Scientist: What surface does this minibinder cover? Its target is the abortive infection protein-like C-terminal domain-containing protein from an Acidimicrobiaceae bacterium.

The target sequence is: MDWTMNQYTSPGRTRTHEARLGRLERTIDRSVLPGDTRSALVFLRQALDSDDGLLLDAADVALTWASEDKAALLEAFSVEARSTYGVGVDEDDVYMIQRRQPEELSSLIETEATQPGRQAEHLRIAWAKCFGLHPDLNEACTEVVKAIEVAAKPVVTPDDPLATLGKMISAVRDKPEEWETDSEFDGSVQTVLAMMDMVWNGQLRHGDEDAPLEVSQEAAEMTVQTAVLLVSWFRSGRVRLRS

The starting binder is: MSLQLLFLALAALEILFDGEAAEGDGPSVTIEPERDEEDDRLNVYITIEFDDAPDDDDDDDAELRELLQEFIEALRERLEDDDDVNITVTYVDD

Backbone model:
Amino acid sequence: MDWTMNQYTSPGRTRTHEARLGRLERTIDRSVLPGDTRSALVFLRQALDSDDGLLLDAADVALTWASEDKAALLEAFSVEARSTYGVGVDEDDVYMIQRRQPEELSSLIETEATQPGRQAEHLRIAWAKCFGLHPDLNEACTEVVKAIEVAAKPVVTPDDPLATLGKMISAVRDKPEEWETDSEFDGSVQTVLAMMDMVWNGQLRHGDEDAPLEVSQEAAEMTVQTAVLLVSWFRSGRVRLRS
Amino acid sequence: MSLQLLFLALAALEILFDGEAAEGDGPSVTIEPERDEEDDRLNVYITIEFDDAPDDDDDDDAELRELLQEFIEALRERLEDDDDVNITVTYVDD
């Protein structure tokens, strides 16, 4: 491994840094945090008097520089401070400020977002777009549909490479007796179908030309969290064809 | 002022100066939280270390020190009435 590989391991950080800084500078209509410590201190001092959101944005920009050790310490400190915000990673593995989730959900997304395969890529995008400081909730809901489709296709529609989540729902609904889950309780397949329906319908509102409704934060969070569970269950074989 | 605002301010400060210290451009800022077992208060120790030989006689270095001290004092002032947190700041010039 030579020194040129180090430069290539950082291109996502540079693009992310420029994007976050550019958004902040456009929001306040001036140049701040250009790598000049004095300008950054002046900005932080002003933000301390005026707007917690600017402090969050400054931390989000600064996290593009953070080492692993510093990001971990900051997350631990955020827990001690009982902050509603913490430190996570975005779709490009760059540290970010994100809204805090229960530890069990954070552990689940970390597990599923580090799996090989395109479903993990879609989950990383969806999580960052849902729980970051500047969410894109319609994109988050669209991306989790794609994640489920990738995870469920080998199980539900192995012979149809173009199957949508909607087709997968129909396939399971048409013959529910052919399916089983690890739960073994009556109705477990119907519960999985209801969860898939919830996620599928969430992204349809995004594309409705006649009545485009903005997805609420709360609805998108439930949709994304539900989708992470479904991806995990399909990937691990907890939902499967009865043999 | 809430503990959430304390976290935001300290997070921005520590990360900002961690990057600057790694590039050799500024002081070192270290933040160490410690929960007091007896009263459930959060003790936050902030150590600010300036280089042995700042850009000598450079007005920019003096201004940076003043700005940093001003930020820390404003932060302490906003938290002085908060019974749940205690902030201790140590400046190291050598």

Colleague: It covers a mostly helical face, where the target's L41, L44, L48, L55, L74 and F77 form a hydrophobic patch bordered by polar residues. The binder meets it with two helices and the adjoining strands. All structures and outcomes here are predictions, with no affinity measurements behind them.

Scientist: The first round changes the binder's first helix: A to W at position 11 and E to F at position 14. What happens?

Colleague: A11 rests against the target's L74, and E14 forms a salt bridge with its K70. Affinity is expected to stay about the same. W11 additionally reaches the target's A59, while F14 lies against its K70 and L73. Added nonpolar contact may offset the lost bridge. The parent sequence, meaning the best design so far, stays.

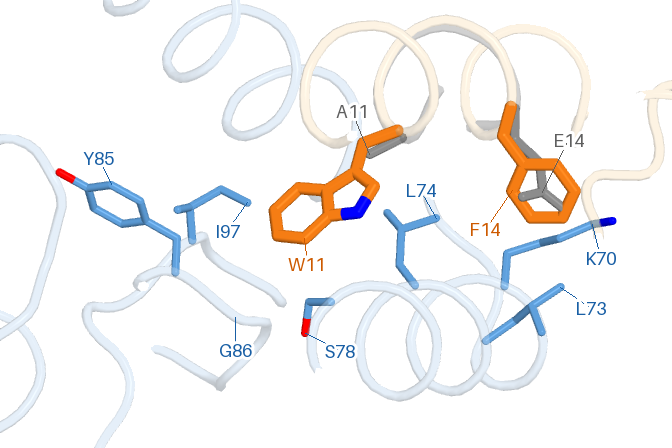
A to W at position 11 and E to F at position 14 near the target's K70, L73 and L74, with old side chains gray, new ones orange and target residues blue. Throughout, dashed lines are the polar contacts of just the one model drawn; only those that persist from model to model count as bonds in the text.

Scientist: What about R to P at position 35 with L to E at position 64?

Colleague: R35, on the first strand, hydrogen-bonds to the backbone of the target's E80. L64, on the second helix, touches the target's T37 and R38. No real change in affinity is expected, so neither is kept. P35 still contacts E80 and E64 still contacts T37, which may suffice.

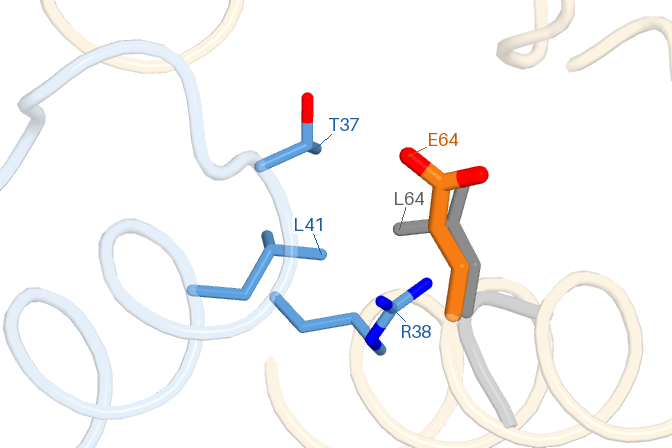
L to E at position 64, beside the target's T37, R38 and L41.

Scientist: And L to G at position 3 with F to N at position 17?

Colleague: In the first helix, L3 meets the target's A81, and F17 its T37 and L41. Predicted affinity holds roughly level, and the parent stays. G3 only grazes A81 and N17 loses regular contact, but the binder's R78 gains a salt bridge to the target's D52, possibly compensating.

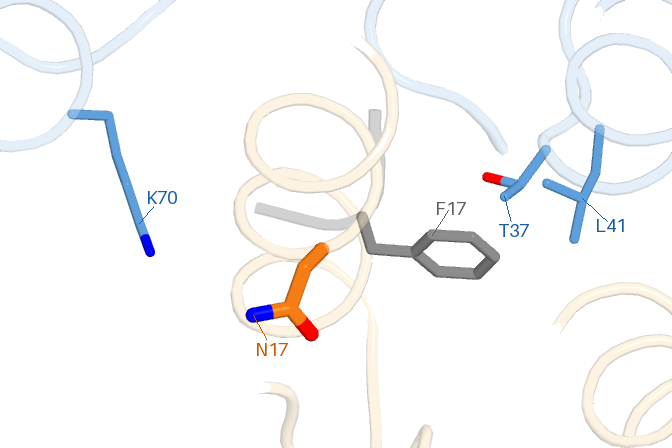
F to N at position 17, with the target's T37, L41 and K70.

Scientist: How does E to I at position 63 fare?

Colleague: E63, on the second helix, makes a salt bridge with the target's R38. The mutation is expected to leave affinity much as it is and is set aside. I63 leans on R38 without the charge pairing, so that bridge seems dispensable.

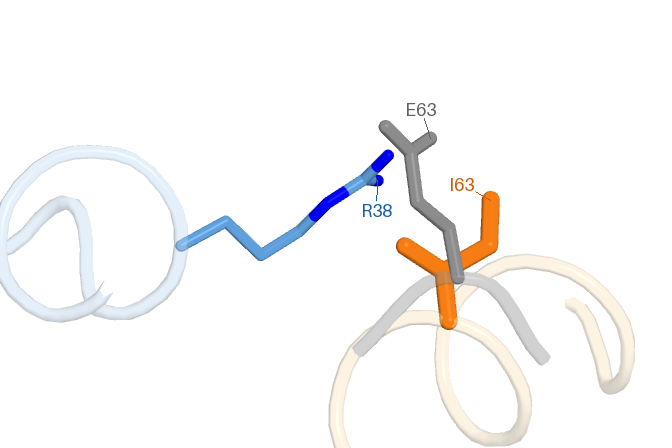
E to I at position 63, beside the target's R38.

Scientist: What does E to Q at position 20 do?

Colleague: E20, at the end of the first helix, hydrogen-bonds to the target's T37. Expected affinity hardly moves, so the parent stands. Q20 makes the same bond, which evidently needs no charge.

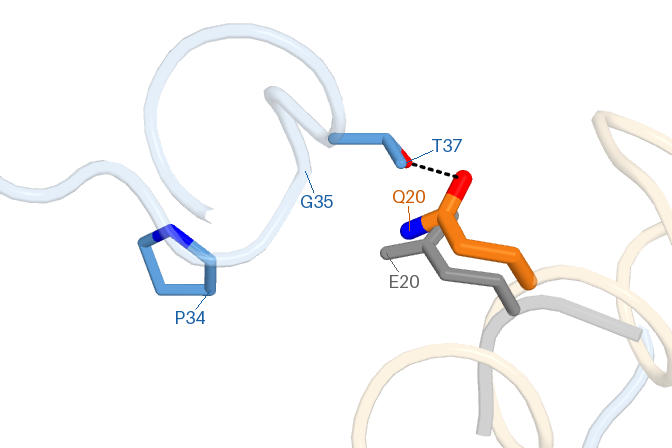
E to Q at position 20, near the target's P34, G35 and T37.

Scientist: Next come Q to K at position 4 and L to I at position 42.

Colleague: Q4, early in the first helix, hydrogen-bonds to the target's T84 and touches its Y85. L42, on the second strand, contacts the target's E80. The pair is expected to reduce affinity and is dropped. I42 keeps its contact, whereas K4 merely brushes the target's A81, S83 and T84. The lost hydrogen bond is a plausible cause, though neither mutation is isolated.

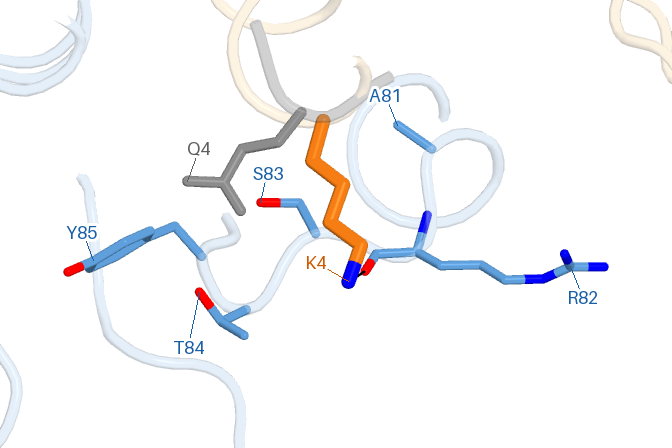
Q to K at position 4, along the target's A81 to Y85.

Scientist: What about L to M at position 5 with L to D at position 68?

Colleague: L5, on the first helix, lies against the target's L48 and L55, and L68, on the second, against its L41. Together the mutations are expected to reduce affinity, so both go. M5 trades L48 for the target's D52, and D68 scarcely reaches L41. A carboxylate beside that hydrophobic patch is probably costly, but either mutation could contribute.

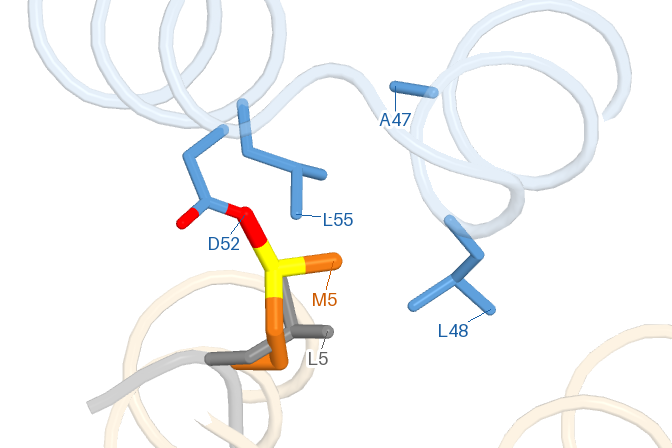
L to M at position 5, near the target's L48, D52 and L55.

Scientist: And D to E at position 60?

Colleague: D60, on the second helix, only skims the target's R38. Affinity is expected to remain similar, and the parent is retained. The longer E60 forms a salt bridge with R38, but such bridges may gain little when competing with water.

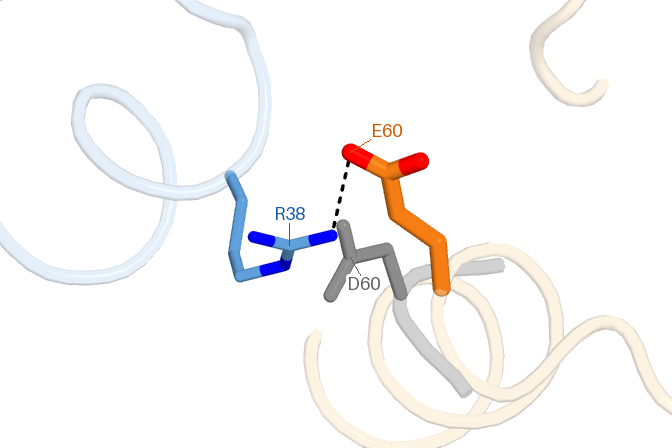
D to E at position 60, beside the target's R38.

Scientist: How about R to L at position 35?

Colleague: Besides bonding to the backbone of the target's E80, R35 sits near the like-charged R82. Leucine is expected to reduce affinity and is discarded. L35 has no lasting target contact, and the binder's Q4 loses its bond to the target's T84. The earlier proline variant still touched E80, so holding this edge somehow may matter more than arginine itself.

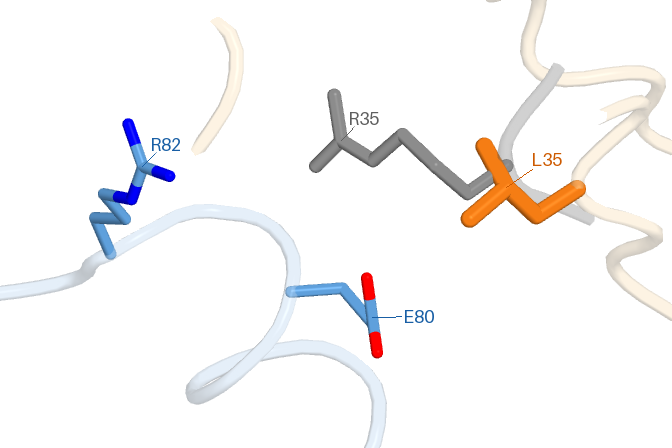
R to L at position 35, with the target's E80 and R82.

Scientist: What happens with L to R at position 8?

Colleague: L8, on the first helix, nestles against the target's L55 and L56. This mutation is expected to enhance affinity and enters the parent sequence. R8 keeps both contacts and adds a salt bridge with the target's D52. Arginine probably suits this border because its long stem covers the leucines while its charged tip reaches the aspartate.

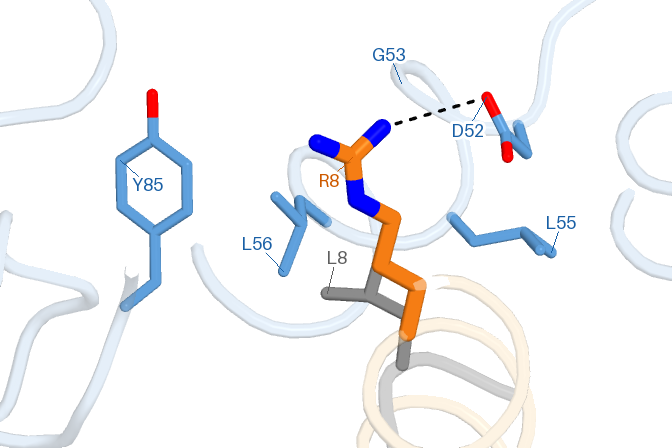
L to R at position 8, among the target's D52, L55 and L56.

Scientist: On that parent, what does L to Y at position 42 do?

Colleague: L42 now touches the target's E80 and A81. Tyrosine is expected to reduce affinity, so leucine stays. Y42 contacts the target's F77 and E80, while the binder's F7 loses the target's L56 and Y85. The bulky ring may nudge the first helix out of place.

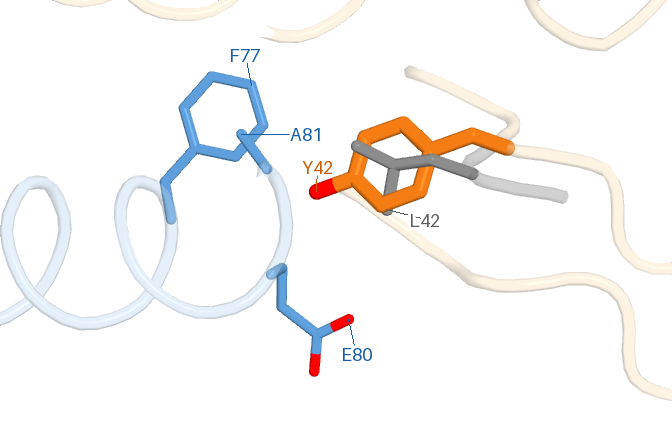
L to Y at position 42, by the target's F77, E80 and A81.

Scientist: And M to S at position 1 with Q to E at position 4?

Colleague: The terminal M1 makes no consistent contact. Q4 now hydrogen-bonds to the target's S83 and the backbone of its R82 and T84. The pair is expected to enhance affinity, and both are carried forward. S1 stays clear of the target, while E4 bonds to S83 and to both the side chain and backbone of T84. A carboxylate accepts hydrogen bonds well, making E4 the likelier contributor, though it is not isolated.

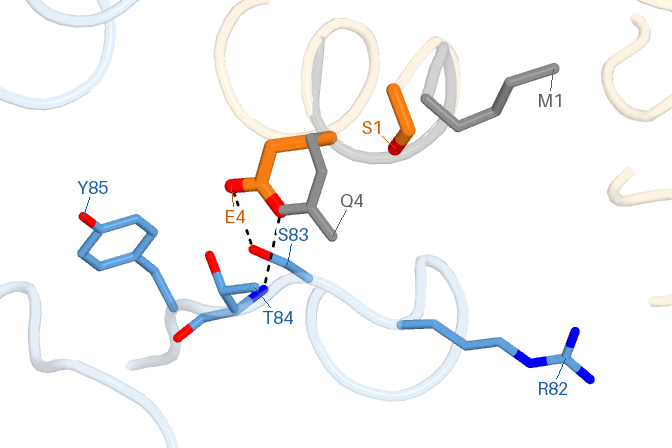
Q to E at position 4 and M to S at position 1, with the target's R82 to Y85.

Scientist: What about E to L at position 20?

Colleague: In this parent, E20 no longer holds on to the target. Leucine is expected to enhance affinity and joins the parent sequence. L20 rests against the target's D36, and the binder's L13 and L16 now meet the target's L44. Replacing an unpaired charge with a nonpolar side chain may let the helix settle better.

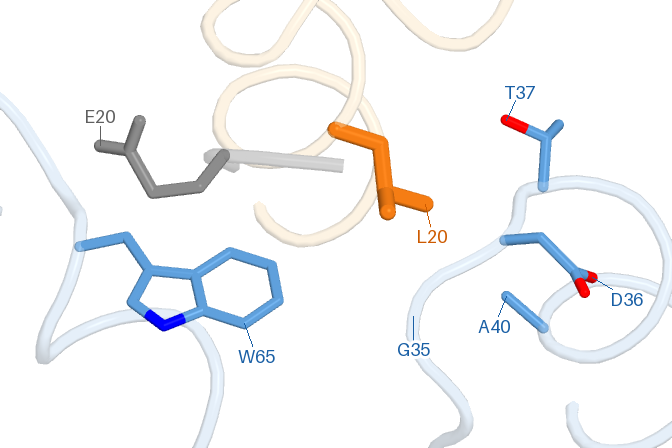
E to L at position 20, with the old binder overlaid on the new pose near the target's G35, D36 and T37.

Scientist: Next are R to I at position 8 and I to V at position 31.

Colleague: R8 spans the target's D52, L55 and L56, and I31, on the first strand, touches its F77. The combination is expected to reduce affinity sharply and is rejected. V31 still meets F77 and I8 still meets both leucines, but the D52 salt bridge disappears, making position 8 the main suspect.

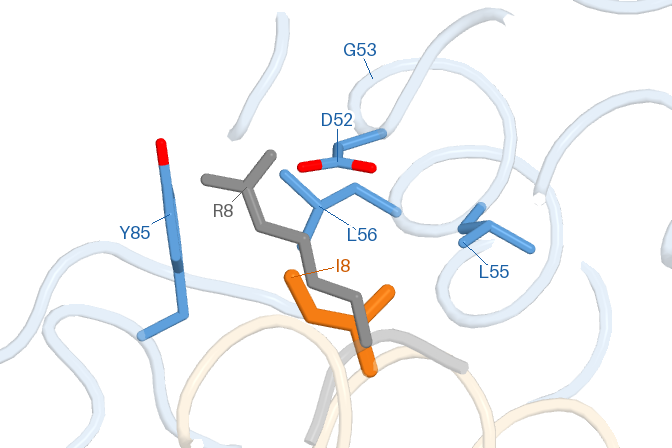
R to I at position 8, among the target's D52, L55 and L56.

Scientist: How does L to Y at position 42 fare on the current parent?

Colleague: L42 still sits against the target's E80 and A81. This time the mutation is expected to reduce affinity greatly, and again it is dropped. Y42 meets the target's F77 and E80, while the binder's I31 loses F77 and its R8 loses the bridge to D52. The ring may crowd its neighbours and shift the whole binder.

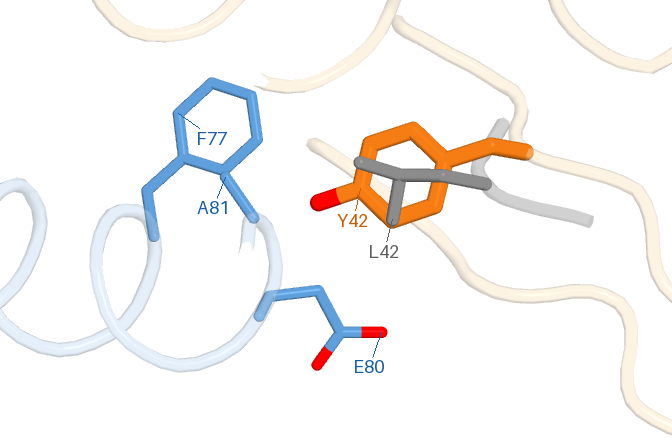
L to Y at position 42, with the target's F77, E80 and A81.

Scientist: And I to V at position 31 alone?

Colleague: I31 lies against the target's F77. Essentially unchanged affinity is expected, so the parent stays. The smaller V31 preserves that contact, which strengthens the case that losing R8 causes the paired mutations' large predicted drop.

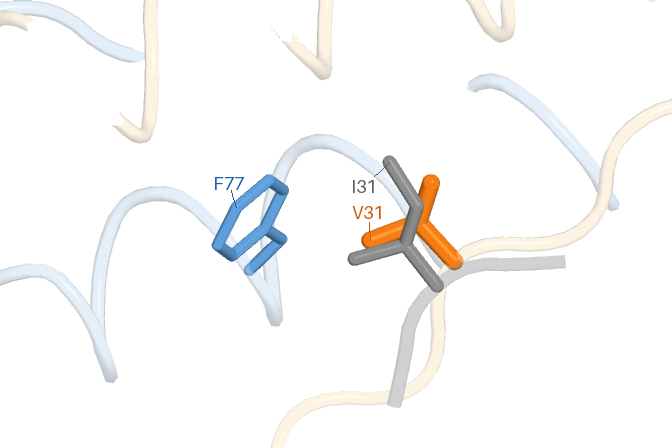
I to V at position 31, against the target's F77.

Scientist: What does L to E at position 5 do?

Colleague: L5 now contacts the target's L48 and D52. Glutamate is expected to reduce affinity substantially and is not kept. E5 makes no stable contact, probably because it covers L48 poorly and is repelled by D52.

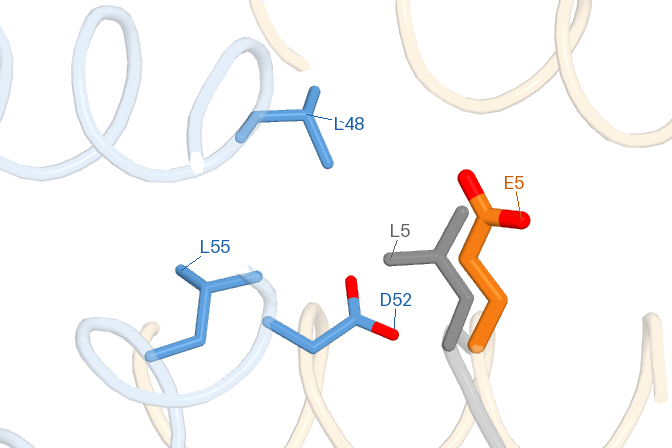
L to E at position 5, near the target's L48, D52 and L55.

Scientist: And P to I at position 33?

Colleague: P33, on the first strand, touches the target's F77 and E80. Isoleucine is expected to reduce affinity, so proline remains. I33 touches the same residues, so its own contacts do not explain the result. The binder's V29 does lose a backbone hydrogen bond to the target's K70, hinting that proline helps position the strand.

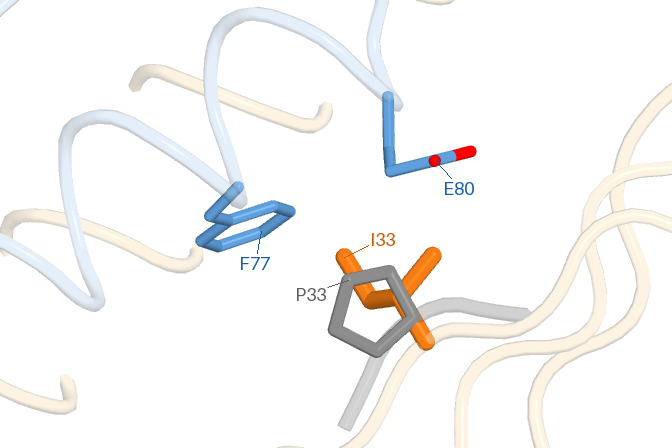
P to I at position 33, beside the target's F77 and E80.

Scientist: Which design comes out best overall?

Colleague: It is the one carrying S1, E4, R8 and L20. Its modelled interface is confident, and together these mutations are expected to enhance affinity greatly over the start.

Its sequence is: SSLELLFRALAALEILFDGLAAEGDGPSVTIEPERDEEDDRLNVYITIEFDDAPDDDDDDDAELRELLQEFIEALRERLEDDDDVNITVTYVDD

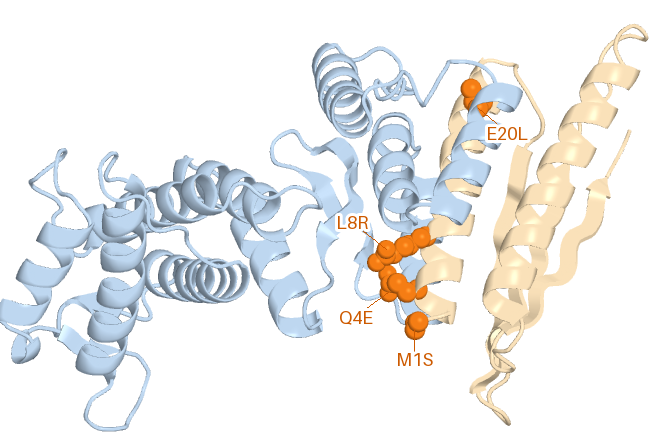
The final complex, with the target pale blue, the binder pale orange and the side chains that differ from the start as orange spheres.

Scientist: So what does this target want from a binder?

Colleague: The predictions favor a hydrophobic core with well-matched edges. The binder's L5, F7, I15, L16, L68 and F71 cover the target's nonpolar patch, although most are not probed individually. At the edges, the predictions favor arginine at binder position 8 to pair with the target's D52, a hydrogen-bond acceptor such as glutamate at 4 for the target's S83 and T84, and leucine at 20. On the strands, they favor keeping P33, R35 and L42, with isoleucine or valine at 31. Extra charge pairing with the target's R38 appears to offer little. They argue against an acid at binder position 5, losing arginine at 8, leucine at 35 and tyrosine at 42, and more tentatively against lysine at 4 and aspartate at 68.